# Nanobody mutants against the autoinducer 2-degrading protein LsrG

The target is the autoinducer 2-degrading protein LsrG from Planctomycetota.

Target sequence: MPQPEFAIAVTFEIKPEFVEQFHARILQQATDSLTKEPGCCQFDVLLDEAVPTTFFLYETYVDAAAFDAHKQTEHFADYDRAVADWVIGKSVRRLKMVSRS

Starting nanobody, numbered sequentially along the chain: QVQLVESGGGLVQAGGSLRLSCAVSGRTDSIDAMGWFRQAPGKEREFVAGIDGIDDSTYVADSAKGRFTISRDNAKNSVYLQMDSLKPEDTALYYCAAAKTSRIFRPRFAEFMDYWGQGTQVTVSS

Folding the sequences together gives this model.
Amino acid sequence: MPQPEFAIAVTFEIKPEFVEQFHARILQQATDSLTKEPGCCQFDVLLDEAVPTTFFLYETYVDAAAFDAHKQTEHFADYDRAVADWVIGKSVRRLKMVSRS
Amino acid sequence: QVQLVESGGGLVQAGGSLRLSCAVSGRTDSIDAMGWFRQAPGKEREFVAGIDGIDDSTYVADSAKGRFTISRDNAKNSVYLQMDSLKPEDTALYYCAAAKTSRIFRPRFAEFMDYWGQGTQVTVSS
């Protein structure tokens, strides 16, 4: 696996009535990125134990160009469209990989 | 340190289209979210559309869904609002806004905006 130089952290707040649908859809997106994008190194999906409507994603890519490619995939466009109405809020942080254990 | 300049407003008949542009200058590498808001006379400013600057995901207010599209041109540091099927109730002063952080929370998105343009008037006649 190439060493990742680019990471993002995403927090989603999901409408309560769509949490199960979002859970399923984001797991499919994780699989699609990991299997269809040679530049996607890691795509973790986490749930907040205290707030069941909150999801956290940790994604790593070879570099910024690989993340640009991710944003242009058909599978990302399909996912983004599918979940948009389920999302109350989203925050995204662009991160530089300083160290990897 | 960021300046936003809107253009493309004007007078249009109902059913018509307009394309608003927002040119961003200054420290554009510090902008992680942008959006369009509008305010009609006597009403509160409301969210119209937003775009995440990191992953380019977009969100449109229910009142504009299916009619308005937000898009971004990274090479030109510009954000656009394509407005189709315009109605008289779309008449408002339209503002471009930008934020240092990527936080799009639909009813409260205005609270996270760090920079605002001066606005461009859109008037839709019946």

All structures and effects described here are computed predictions that no experiment has verified.

## Y to R at position 59

The binder carrying Y to R at position 59 is predicted to bind far more weakly than the baseline, the starting design. In CDR2, Y59 rests against target V87 and K90. The mutant has no reliable modelled placement, so its contacts are unknown. Arginine removes the aromatic ring and may bring a positive charge near that lysine.

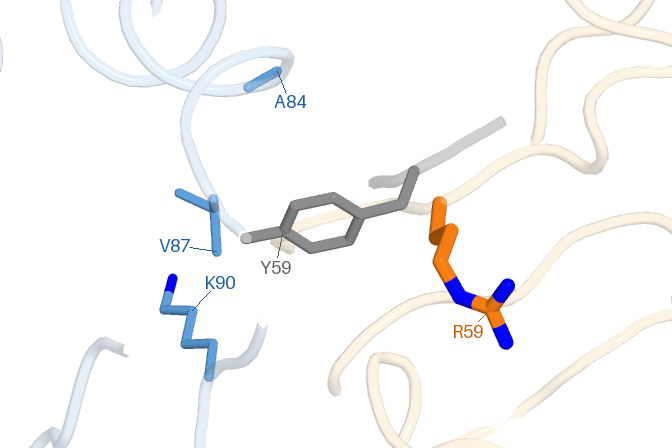
Y to R at position 59 beside target A84, V87 and K90, with the old side chain gray, the new one orange and target residues blue. These views use one predicted model apiece and draw its polar contacts as dashes; the description keeps to bonds found in a majority of the models.

## I to N at position 54, Y to G at position 59

Predicted binding after I to N at position 54 and Y to G at position 59 is much weaker. I54, in CDR2, lies against target F67, V92, R93 and R94 and makes a backbone hydrogen bond to K71. Asparagine is a polar substitute for this hydrophobic side chain, and glycine removes the ring at 59. The mutant finds no dependable pose, and either change could be responsible.

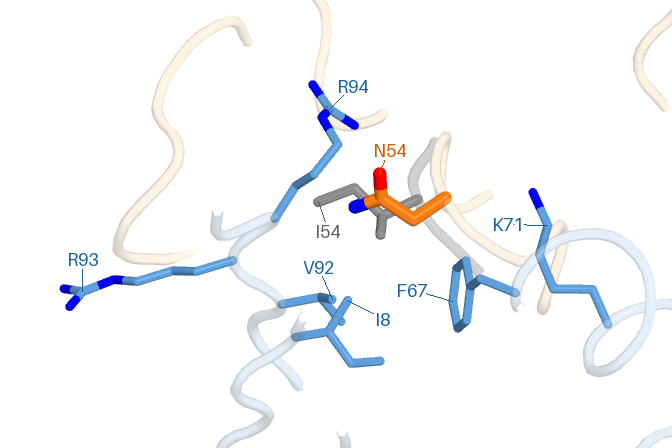
I to N at position 54, overlaid on the earlier pose, near target F67, K71, V92, R93 and R94.

## S to T at position 57, F to L at position 105

The binder bearing S to T at position 57 and F to L at position 105 is expected to engage the target far less tightly. S57 in CDR2 hydrogen-bonds to target K90, while F105 in CDR3 covers G89 and K90. Threonine keeps the hydroxyl and leucine stays hydrophobic, yet the complex becomes uncertain. Shape may matter at one or both sites.

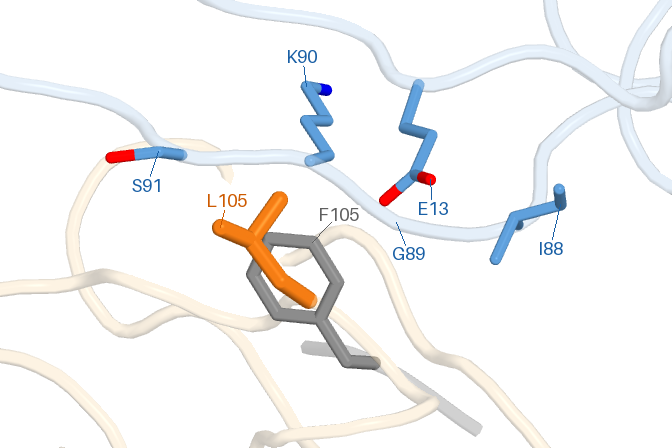
F to L at position 105 near target E13 and I88 through S91.

## D to Y at position 29, Y to H at position 59

The predicted effect of D to Y at position 29 and Y to H at position 59 is much weaker binding. D29, in CDR1, has no consistent target contact, which makes position 59 the likelier cause, though it is not isolated. Histidine is smaller and more polar than tyrosine and may cover target V87 poorly. No clear binding arrangement emerges.

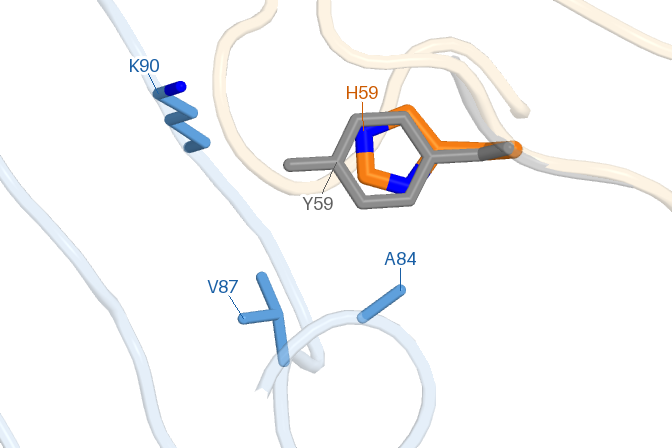
Y to H at position 59, overlaid on the earlier pose, near target A84, V87 and K90.

## S to T at position 102, F to P at position 105

S to T at position 102 with F to P at position 105 gives a large predicted regression. S102, in CDR3, touches target V92 and pairs with it backbone to backbone. Threonine adds a branch there, while proline removes the ring and backbone NH at 105. Either could disturb how CDR3 runs along the target strand, but the mutant's pose is too uncertain to tell.

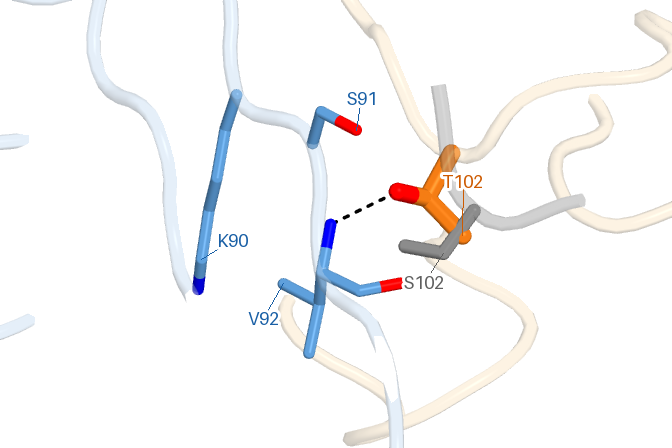
S to T at position 102 near target K90, S91 and V92.

## S to K at position 57

For S to K at position 57, predicted affinity is sharply down. The small serine hydrogen-bonds to target K90, whereas lysine would bring a long, like-charged side chain to the same spot. The mutant cannot be placed reliably, so crowding and repulsion are only possible explanations.

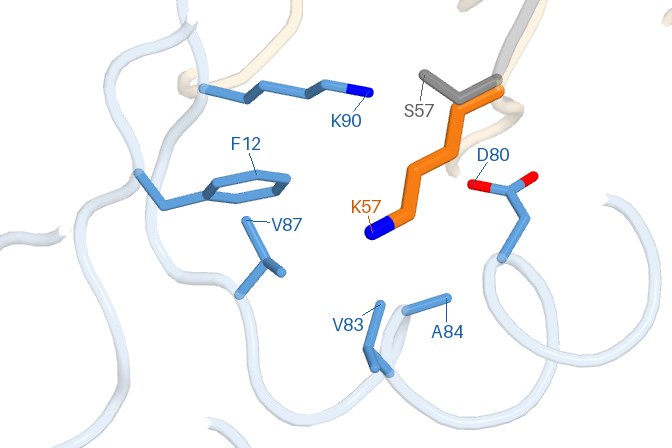
S to K at position 57, overlaid on the earlier pose, near target D80, A84, V87 and K90.

## Y to W at position 59, I to R at position 104

The mutant carrying Y to W at position 59 and I to R at position 104 falls far short of the baseline in predicted binding. I104, in CDR3, shares a backbone hydrogen bond with target K90, and arginine would add positive charge nearby. Tryptophan keeps position 59 aromatic but enlarges it. The placement is again unresolved, and the two effects cannot be separated.

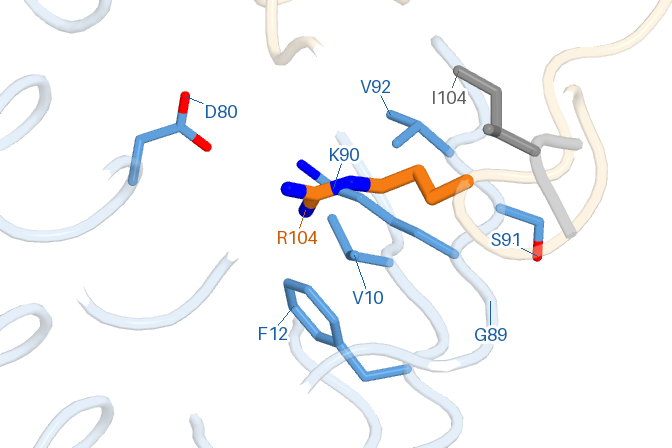
I to R at position 104, overlaid on the earlier pose, near target D80 and G89 through V92.

## D to T at position 55, R to Y at position 106

Modelled binding after D to T at position 55 and R to Y at position 106 is much stronger, and this mutant becomes the baseline. In CDR2, D55 touches target F76 and forms a salt bridge with K90. T55 instead hydrogen-bonds to K90 and meets V92, as suits a side chain with both a hydroxyl and a methyl group.

In CDR3, R106 hydrogen-bonds to the backbone of target A84 but sits near the like charge of K15. Y106 avoids that repulsion, lies against V87 and I88, and keeps the backbone bond to I88. Binder D52 also gains a salt bridge with target K90, and binder S57 and Y59 gain hydrogen bonds to D80 and K90, respectively. Either change, or both, could account for the improvement.

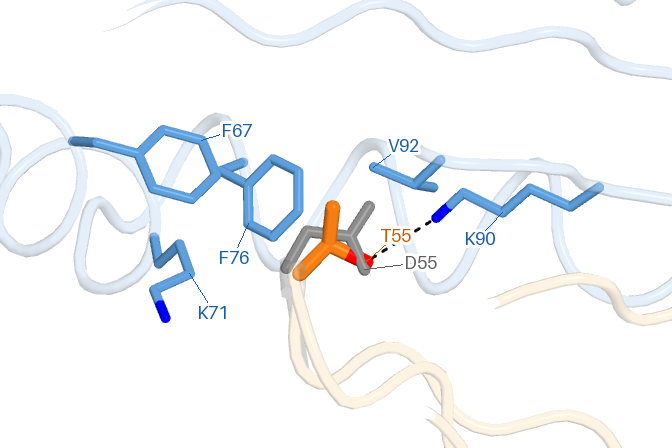
D to T at position 55 near target F67, K71, F76, K90 and V92.

## S to K at position 57, with T55 and Y106 present

Bearing S to K at position 57, this baseline is predicted to hold the target far less tightly. S57 now hydrogen-bonds to both target D80 and K90. Lysine could in principle pair with D80, but the mutant yields no trustworthy pose. A short hydroxyl side chain seems better suited to lying between these opposite charges.

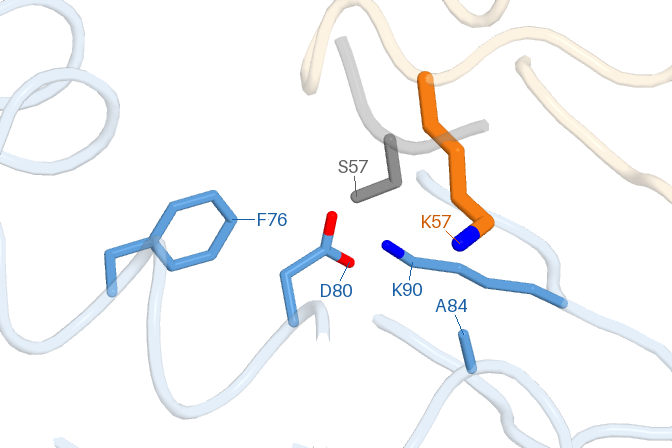
S to K at position 57 near target F76, D80, A84 and K90.

## T to A at position 55, R to M at position 103

T to A at position 55 together with R to M at position 103 is predicted to weaken binding greatly. A55 loses threonine's hydrogen bond to target K90 and its contact with V92, only grazing K71, F76 and K90. Binder I54 also loses contact with target R93. Position 103, in CDR3, is marginal to the interface with either side chain, so the missing hydroxyl at 55 is the more plausible cause.

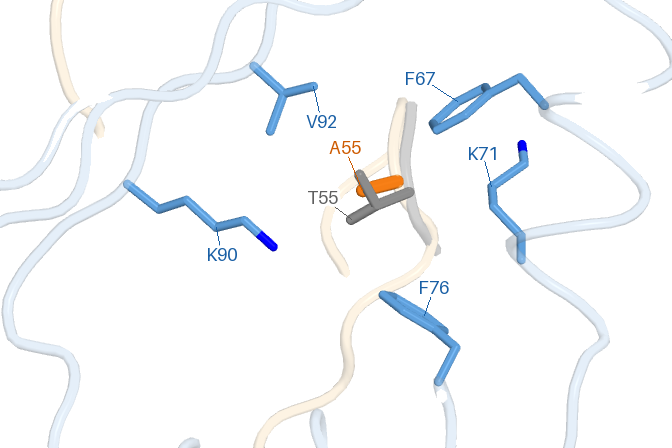
T to A at position 55 near target F67, K71, F76, K90 and V92.

## S to G at position 102

S to G at position 102 is a predicted improvement and is carried forward. The backbone bond between S102 and target V92 disappears, and glycine makes no lasting contact. Binder I104 gains contact with target G89 and K90, suggesting that a more flexible CDR3 settles differently along the strand.

There are apparent costs. Binder D32 loses its salt bridge with target R94, I54 its contact with R93, and Y59 its hydrogen bond to K90, while framework D62 approaches the like-charged target D85. The contacts alone do not explain the net gain.

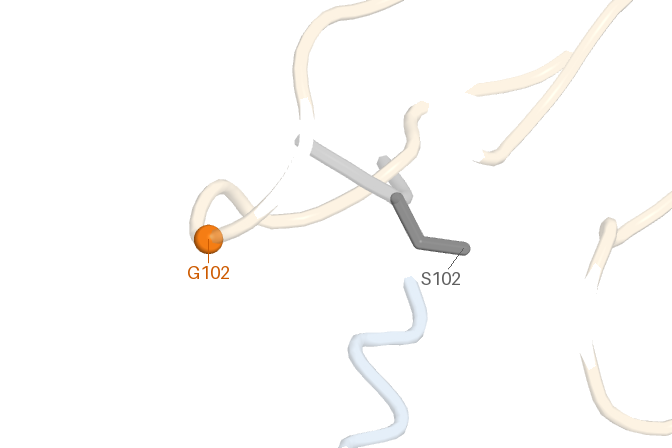
S to G at position 102, with the old binder overlaid on the new pose and no target residue near enough to draw.

## T to D at position 55, G to S at position 102

With T to D at position 55 and G to S at position 102, computed affinity drops steeply. Both changes restore starting residues. D55 regains its salt bridge with target K90 but gives up V92. S102 pairs with V92 again, and the salt bridge from binder D32 to target R94 returns, while binder I104 and Y59 lose contact with G89 and A84, respectively. The loss is larger than the gain from G102 alone, hinting that aspartate at 55 also costs something, perhaps because its charge is hard to bury near F76 and V92.

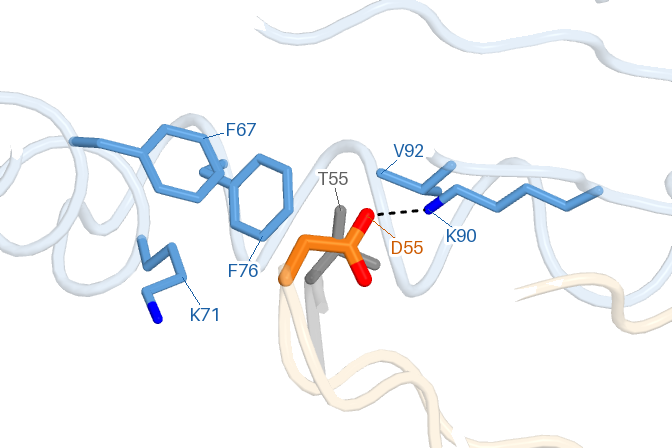
T to D at position 55 near target F67, K71, F76, K90 and V92.

## F to N at position 105, Y to R at position 106

The binder carrying F to N at position 105 and Y to R at position 106 underperforms the baseline in predicted binding. Here F105 pairs with the backbone of target K90, and Y106 hydrogen-bonds to E13 while lying against E13, I88 and G89. In the mutant, N105 bonds to E13 instead of K90, and R106 bonds to the backbone of A84, V87 and I88 but again approaches K15. Binder I104 loses its contact with G89 and K90. The new polar contacts apparently fail to make up for the lost aromatic and hydrophobic ones.

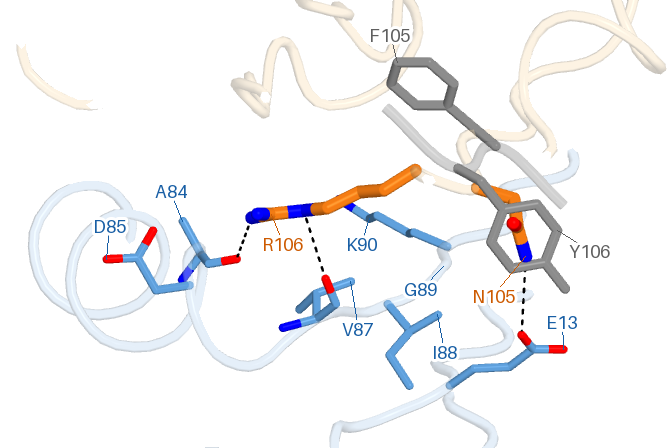
F to N at position 105 and Y to R at position 106 near target E13, A84 and V87 through K90.

## D to E at position 52, T to S at position 55

Predicted binding after D to E at position 52 and T to S at position 55 is stronger, and both changes enter the baseline. In CDR2, D52 only brushes target V92, whereas the longer E52 rests against it. S55 gives up threonine's contact with V92 but keeps the hydrogen bond to K90. Position 52 thus appears to take over the V92 contact, although neither change is tested alone.

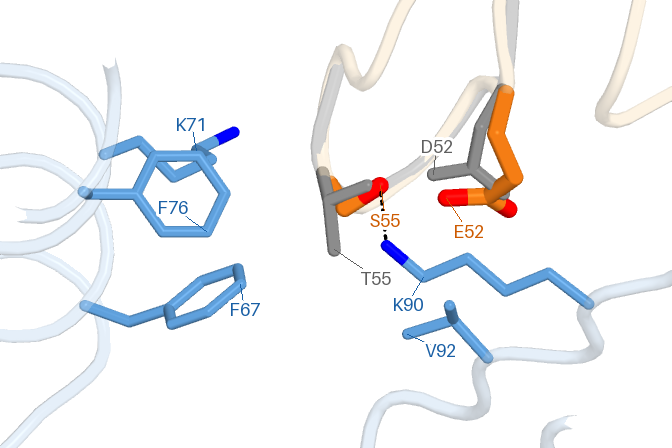
D to E at position 52 and T to S at position 55 near target F67, K71, F76, K90 and V92.

## I to S at position 104, Y to R at position 106

The binder bearing I to S at position 104 and Y to R at position 106 is expected to engage the target less tightly. I104 spreads across target E13, G89, K90 and S91, which the smaller serine hardly reaches. R106 forms a salt bridge with E13 but loses tyrosine's contact with I88 and G89. The charge pair seems not to repay the surface lost at the two positions.

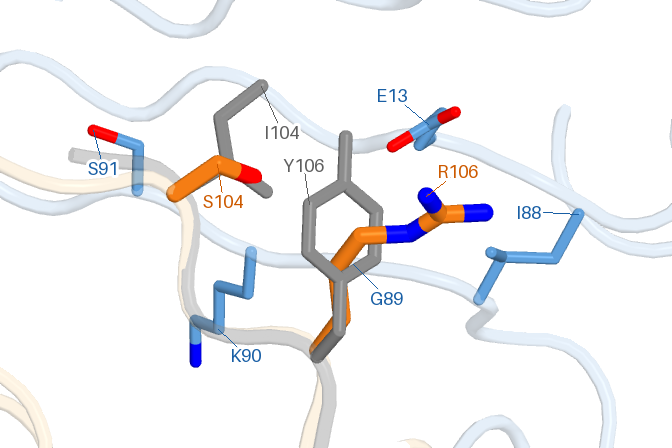
I to S at position 104 and Y to R at position 106 near target E13 and I88 through S91.

## S to L at position 55

The computed effect of S to L at position 55 is much weaker binding. Leucine cannot replace serine's hydrogen bond to target K90, and the mutant has no well-defined pose. Together with the alanine and aspartate mutants, this suggests a preference for a small, neutral side chain with a hydroxyl.

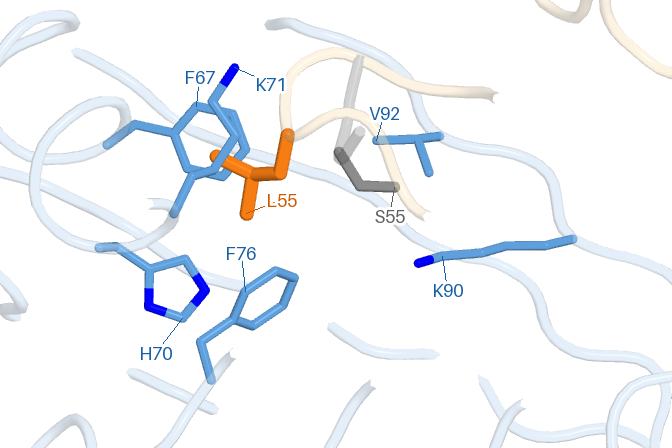
S to L at position 55, overlaid on the earlier pose, near target F67, K71, F76, K90 and V92.

## S to Y at position 57

S to Y at position 57 is a large predicted step back from the baseline. Tyrosine retains a hydroxyl but probably holds it too far out to reproduce serine's bonds to target D80 and K90. The placement is uncertain, as with threonine and lysine here, consistent with a site that has little spare room.

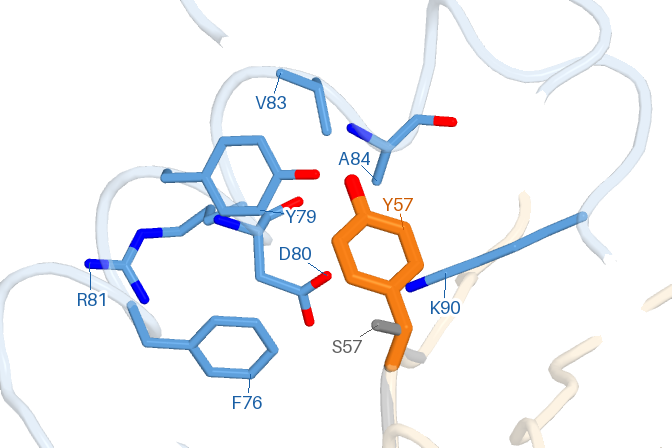
S to Y at position 57, overlaid on the earlier pose, near target F76, D80, A84 and K90.

## Final design

The best design carries D to E at position 52, D to S at position 55, S to G at position 102 and R to Y at position 106. It is predicted to bind far more strongly than the starting nanobody, with a confidently modelled interface.

Final sequence: QVQLVESGGGLVQAGGSLRLSCAVSGRTDSIDAMGWFRQAPGKEREFVAGIEGISDSTYVADSAKGRFTISRDNAKNSVYLQMDSLKPEDTALYYCAAAKTGRIFYPRFAEFMDYWGQGTQVTVSS

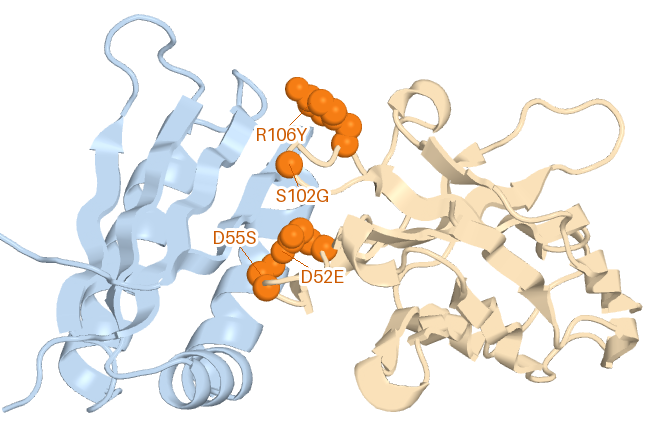
The final complex, with the target pale blue, the binder pale orange and side chains that differ from the start as orange spheres.

## What the target favors

The predictions favor a binder that covers the target strand from I88 to R94 and the neighboring helical residues, with K90 at the center. In CDR2, they favor small hydroxyl side chains: serine or threonine at 55 for K90, and serine at 57 for D80 and K90. Binder I54 supplies hydrophobic contact with target F67 and V92 through R94, E52 reaches V92, and Y59 covers A84 and V87. Binder D56 and framework K65 form salt bridges with target K71 and D85, respectively, though neither is varied here.

In CDR3, the predictions favor glycine at 102, followed by hydrophobic or aromatic residues at 104 to 106. I104 and Y106 cover target E13 and the strand, F105 pairs with the K90 backbone, and binder R108 bonds to the backbone of A84 and V87.

The predictions disfavor larger residues at 57, loss of the hydroxyl at 55, replacement of Y59, and exchange of the bulky CDR3 residues for polar or charged ones, although several of these changes occur only in pairs. An added salt bridge does not by itself signal stronger predicted binding at this site.